Scientist: The target is the ubiquinol-cytochrome c reductase iron-sulfur subunit from Alphaproteobacteria.

Target sequence: MWRGKPVFIRNRTKDEIEAARKVDVATLPGGANSADDKRVKKDHENFLVLVGICTHLGCIPKGQSMNDAKGDFGGWFCPCHGSHYDTSGRIRKGPAPRDLEVPPYEFVSATKIKIG

Starting minibinder: QKAKSDFKFKFKDPDGDTVEVRYYKDKKTPSFTIIIFGDDDDDTIYIEIEFDPKSGKIAAIYDKNDKVVYAYAEQ

Structure prediction before any mutation:
């Protein structure tokens, strides 16, 4: 039963949002669906919500604390086989075939998030 | 000015599953990362998190039955 799917919530810096928005998504496996504005809520663009399960073989990517390895793209690094995810949780390097999943969630007020 | 407010805690949800929440604050900005671990049998984590807009800390967390499982009170 256990190997639950962790959820990551990042309140991103302005630089992290800008870095995510500069990427040409046509070059990514997800294409247009990997656009940052399709992965966050338009009134809460600083909040990125991800399922923390590497899309290769299901390891948990690192990048949660400032002491964690974040890979070459400032987001998350999966130590099992070296997948690098960027500041929108998109696959940029290594064997994972897809971006980290964005789970169903909503803001129920300006300061309250509901996941699930 | 170097203060960190990282923390973690666990609670039991209404189904008896353990949920763990970890909070990592960035050192020099109001930014942060939260990790939520569940160990239930289904695909869905249900949790509500309320943030204090002034401090950026978690103000309260609620389970799927609207029970407060975490509350920060600063007085």
């Amino acid at each position: 039963m256990w190997r639950g799917k962790p959820v990551f919530i990042r309140n991103r810096t302005k630089d992290e949002i800008e870095a995510a928005r500069k990427v040409d998504v046509a070059t990514l496996p997800g294409g247009a669906n990997s656009a940052d504005d399709k992965r966050v809520k338009k009134d809460h663009e600083n909040f990125l919500v991800l399922v923390g399960i590497c899309t290769h073989l299901g390891c948990i990517p690192k990048g949660q604390s400032m002491n964690d390895a974040k890979g070459d793209f400032g987001g998350w690094f999966c130590p099992c086989h070296g997948s690098h995810y960027d500041t929108s949780g998109r696959i940029r390097k290594g064997p994972a075939p897809r971006d980290l999943e964005v789970p169903p969630y909503e803001f129920v007020s300006a300061t309250k998030i509901k996941i699930g | 000015q170097k203060a960190k407010s990282d923390f973690k805690f666990k609670f039991k949800d209404p189904d008896g599953d353990t949920v763990e929440v970890r909070y990592y604050k960035d050192k020099k900005t109001p930014s942060f990362t939260i990790i939520i671990f569940g160990d239930d049998d289904d695909d869905t984590i249900y949790i509500e998190i309320e943030f204090d807009p002034k401090s950026g800390k978690i103000a309260a967390i609620y389970d799927k039955n609207d029970k407060v499982v975490y509350a920060y009170a600063e007085q």

All structures and binding effects here are computed, not measured.

Are the binder substitutions S31R and E48Q a predicted upgrade over the starting design?

Colleague: Yes, and this mutant becomes the running best. In strand 3, S31 hydrogen-bonds to the backbone of target N11; R31 instead forms a salt bridge with target E16, despite lying against the like-charged R10. In strand 4, Q48 replaces a salt bridge to target K112 with a hydrogen bond. Neither substitution can take sole credit.

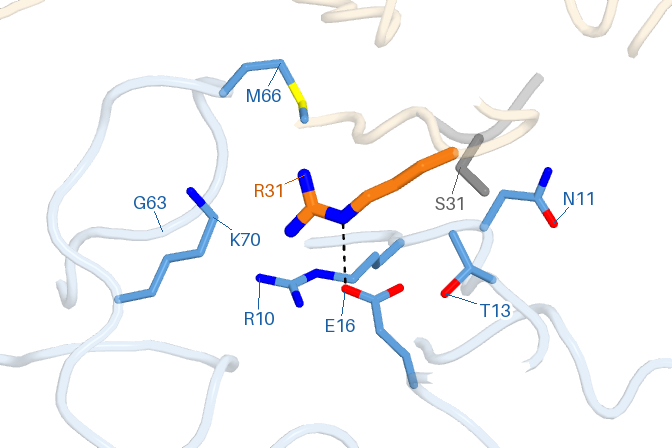
S31R, with the old side chain gray, the new one orange, and target residues including R10, N11 and E16 blue. Here and below, any dashes link polar atoms that lie close in one sampled model; the text counts only contacts that most of the models share.

Scientist: Is the mutant with D42Y and Q48E predicted to bind more or less avidly than the running best?

Colleague: About equally, so both are dropped. Loop residue D42 has no stable contact, whereas tyrosine reaches target K5, V7, V51 and P103 and hydrogen-bonds to E101. E48 restores the K112 salt bridge. Extra contacts need not bring an advantage.

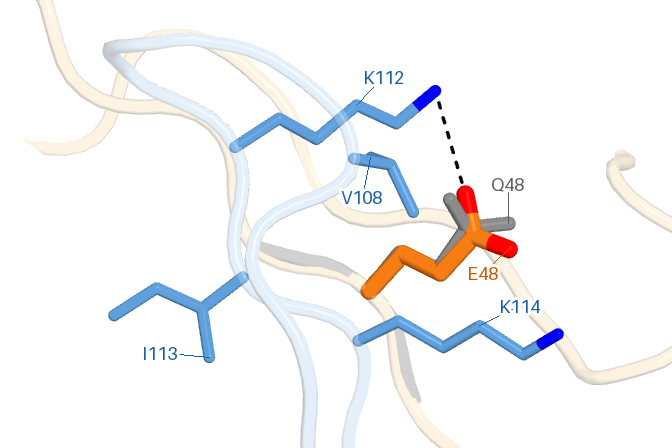
Q48E beside target K112 and K114.

Scientist: Should R31H with I45Y keep, gain or lose binding?

Colleague: It is predicted to lose binding. H31 rests against target R10 and T13 but gives up the E16 salt bridge. Loop position 45 only grazes the target with either side chain, so the tyrosine's bulk seems to buy little.

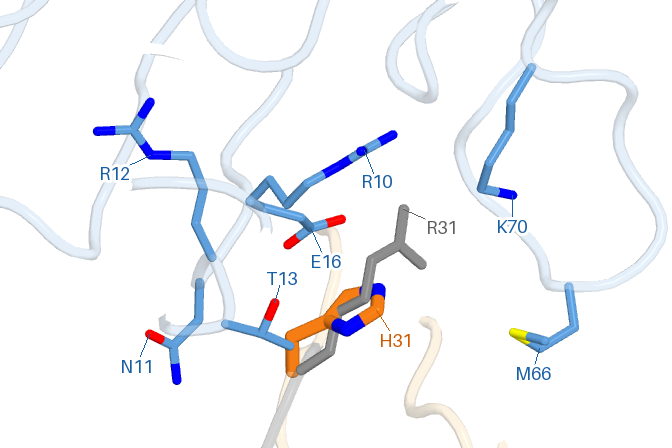
R31H near target R10, T13 and E16.

Scientist: Is R31N with T44N a predicted upgrade?

Colleague: No, a sideways move. N31 loses the salt bridge too, but hydrogen-bonds to the backbone of target N11, which may compensate. Loop position 44 makes no lasting contact either way. The E16 bridge therefore looks dispensable.

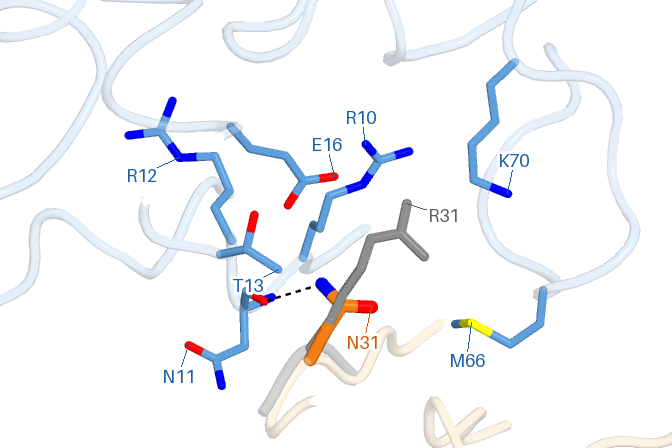
R31N near target N11, T13 and E16.

Scientist: Would I49Y with F51V bind more or less avidly?

Colleague: Less avidly, the predictions say. In strand 4, I49 pairs its backbone with target I113, while F51 pairs with T111 and lies against F47 and I113. Y49 takes over the T111 and F47 contacts, V51 hardly reaches the target, and binder I47 loses target I115. The strand appears to slip out of register.

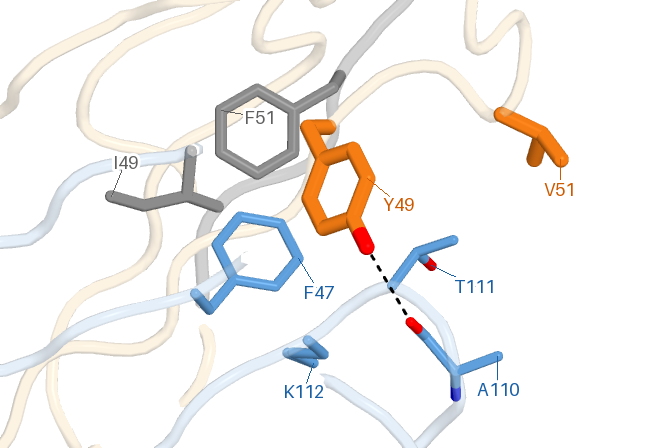
I49Y and F51V near target F47 and T111, with the old binder overlaid on the new pose.

Scientist: Is D41N expected to keep, gain or lose binding?

Colleague: It likely keeps it, and the running best stands. This loop residue goes from brushing target R3 to resting against it, while binder I34 loses a backbone hydrogen bond to target Q64. The negative charge seems unnecessary here.

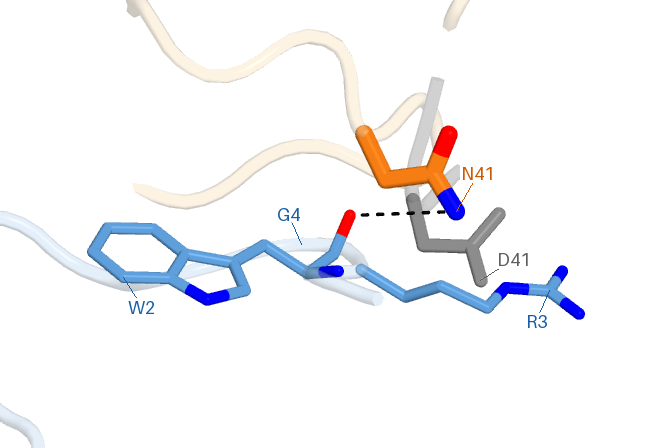
D41N beside target R3.

Scientist: Are D26K and F32L together an upgrade?

Colleague: No, a large predicted downgrade. D26, in strand 2, touches target M66, but lysine finds no steady partner. F32, in strand 3, pairs with target N11 and contacts F47; leucine only skims I9 and Q64. Binder I34 also loses its backbone pairing with target I9.

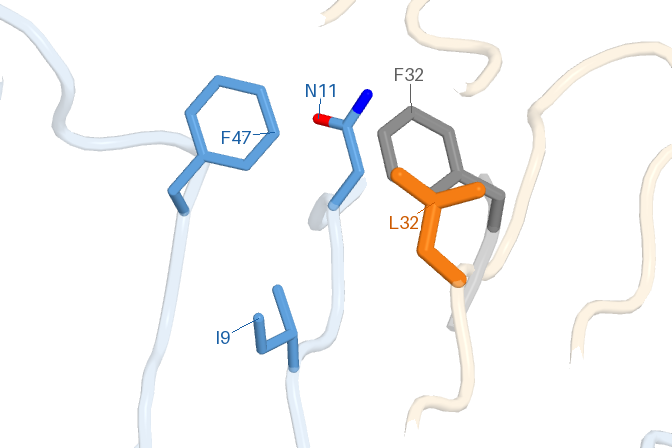
F32L near target I9, N11 and F47.

Scientist: Does F32L alone bind more or less avidly than the running best?

Colleague: Less avidly in the prediction, though the drop is smaller. The pose shifts, and L32 pairs with target I9 instead of N11. The aromatic ring probably helps seat the strand. D26K presumably adds to the earlier loss, perhaps because lysine is unwelcome near target R10.

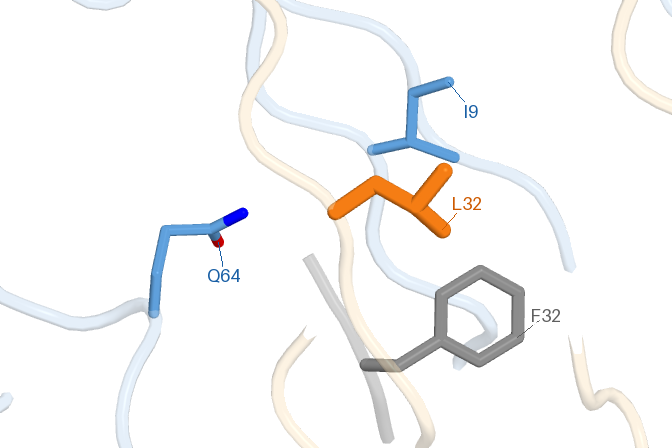
F32L near target I9 and Q64, with the old binder overlaid on the new pose.

Scientist: Will binder I47F keep, gain or lose binding?

Colleague: It is expected to lose binding. This strand 4 residue retains its backbone pairing and packing with target I115, so local contacts don't explain the result. Farther away, binder T33 and I34 lose contacts with target R10 and Q64, respectively.

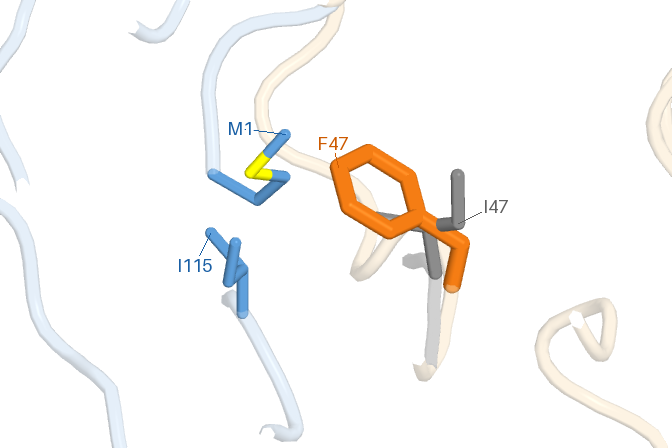
Binder I47F beside target M1 and I115.

Scientist: Is D13N with T33Q an upgrade?

Colleague: No, it is predicted to be far worse, with no reliable pose from which to read new contacts. D13, in strand 1, has no steady target partner, whereas T33 touches target R10 and Q64. That makes T33Q the likelier culprit, possibly because threonine's branched side chain favors a strand, but this mutant can't separate them.

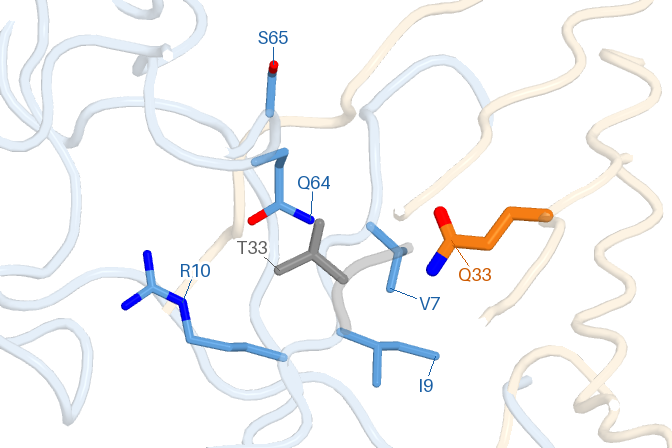
T33Q near target I9, R10 and Q64, with the mutant overlaid on the earlier design's pose.

Scientist: Is Y24A modelled to bind more or less avidly?

Colleague: Less avidly. From strand 2, the tyrosine covers target Q64 and S65, while alanine touches only M66. Binder D43 gains a salt bridge to target K5, but that apparently doesn't repay the lost packing.

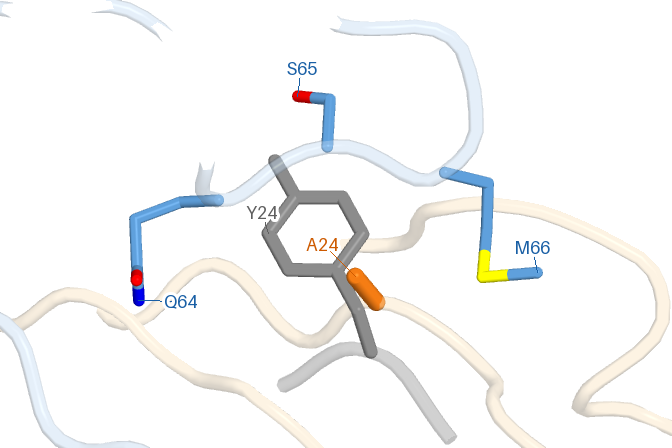
Y24A beside target Q64, S65 and M66.

Scientist: Should E50K with F51L keep, gain or lose binding?

Colleague: It is predicted to lose a great deal. E50 lies against target K112, whereas K50 scarcely touches it, plausibly through charge repulsion. L51 keeps the phenylalanine's partners, though its smaller side chain may fill the space less well. Either could contribute.

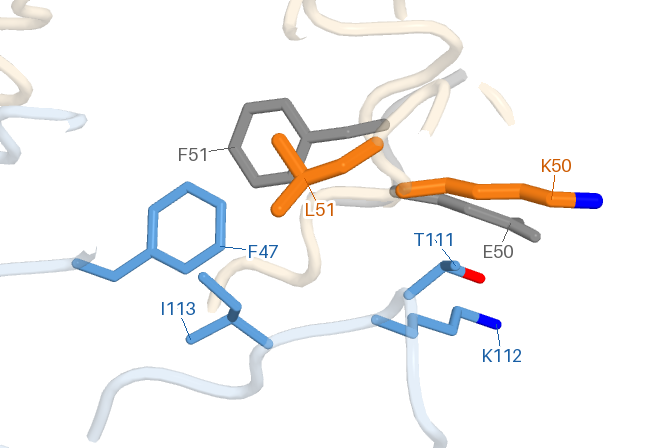
E50K and F51L near target F47, T111, K112 and I113.

Scientist: Is A3Q with I35Y a predicted upgrade?

Colleague: No, it comes out level. Loop residue 3 goes from grazing target S65 and N67 to contacting S65 and D68. In strand 3, Y35 keeps the isoleucine's packing on target P6 and F8 and adds Q64, though binder I34 loses its hydrogen bond there. The extra bulk seems merely tolerated.

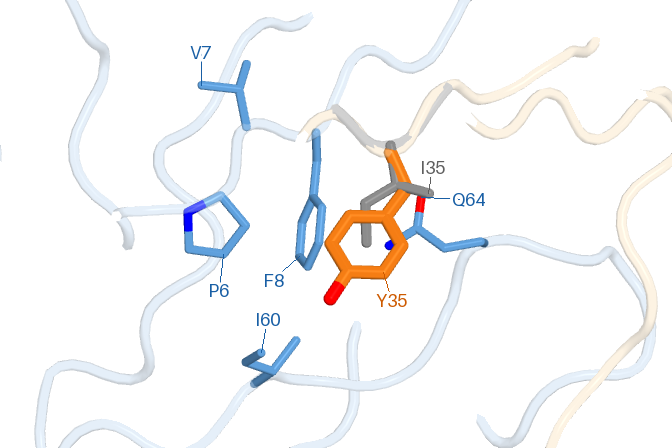
I35Y beside target P6, F8 and Q64.

Scientist: Would T29M bind more or less avidly?

Colleague: Less avidly, by prediction. T29, in strand 3, sits against target T13, but methionine contacts M66 instead. Binder P30 loses its hydrogen bond to target N11, and F32 loses target F47, suggesting that the longer side chain unsettles this end of the strand.

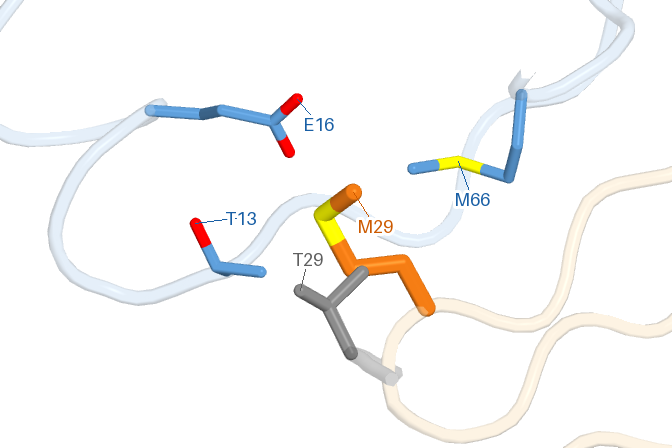
T29M near target T13 and M66, with the old binder overlaid on the new pose.

Scientist: Is A3P with Y24L expected to keep, gain or lose binding?

Colleague: It likely keeps it, without displacing the running best. L24 holds target S65 but releases Q64, which P3 now touches. Leucine may preserve enough of the bulk that alanine lacks, or the proline may compensate.

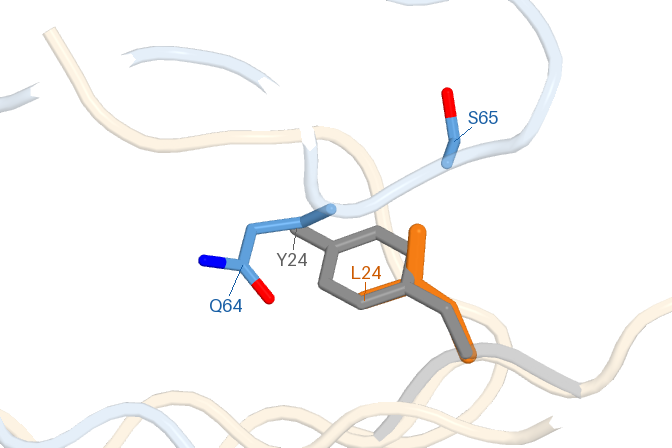
Y24L beside target Q64 and S65.

Scientist: Is T33I an upgrade?

Colleague: Yes, a predicted upgrade, and the new running best. Threonine touches target R10 and Q64; isoleucine packs against target I9 and takes over the backbone pairing with it from binder I34. The register shifts: R31 now pairs with target N11, and F32 meets R10 and Q64. A branched, nonpolar side chain plausibly suits both the strand and its hydrophobic neighbor I9.

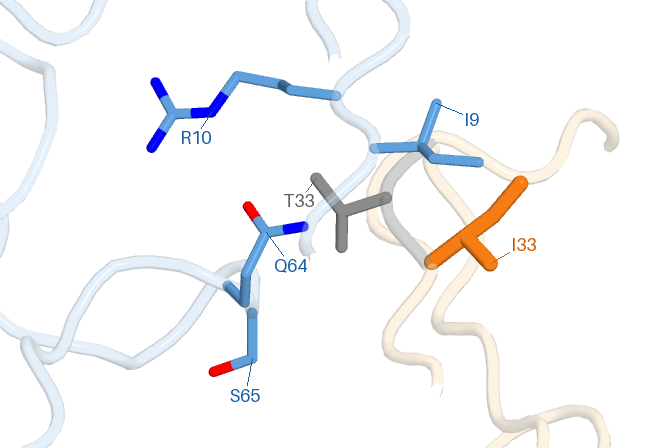
T33I near target I9, R10 and Q64.

Scientist: Does I47L with E50D bind more or less avidly than this running best?

Colleague: The prediction is less avidly. L47 keeps the backbone pairing with target I115 but loses the packing, as does binder I45. The shorter D50 still touches target K112 and adds a hydrogen bond to T111. Poorer cover of I115 may be the cost, though the substitutions aren't separated.

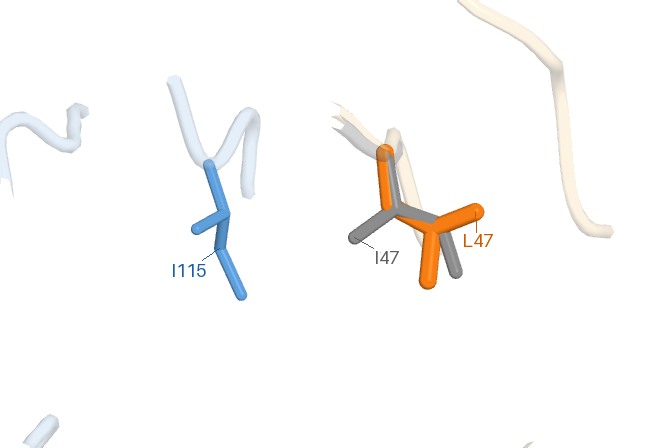
I47L beside target I115.

Scientist: Which design is best overall?

Colleague: The one carrying S31R, T33I and E48Q, predicted to bind far better than the start.

Final sequence: QKAKSDFKFKFKDPDGDTVEVRYYKDKKTPRFIIIIFGDDDDDTIYIQIEFDPKSGKIAAIYDKNDKVVYAYAEQ

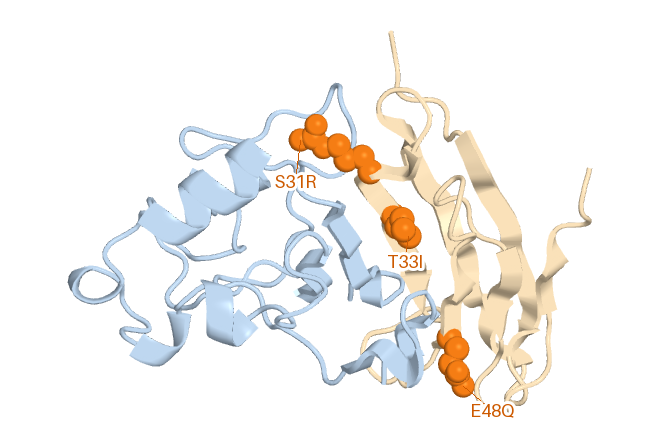
The final complex, with the target pale blue, the binder pale orange, and side chains that differ from the start as orange spheres.

Scientist: What does this target want from a binder?

Colleague: The predictions favor backbone pairing along its exposed strand edges. Binder positions 31, 33, 35 and 37 pair with target N11, I9, V7 and K5, while 47, 49 and 51 pair with I115, I113 and T111.

They favor isoleucine at 33 and 47, phenylalanine at 32, and retaining I49 and F51. Position 24 seems to need a sizeable side chain against target S65. Arginine or asparagine appears to suit 31, and glutamine or glutamate 48, with glutamate kept at 50 beside target K112.

They argue against alanine at 24, methionine at 29, leucine at 32 and phenylalanine at 47. Less certainly, because these come with other substitutions, they discourage lysine at 26 or 50, glutamine at 33 and smaller residues at 51. Added contacts from the binder's loops bring no clear predicted gain.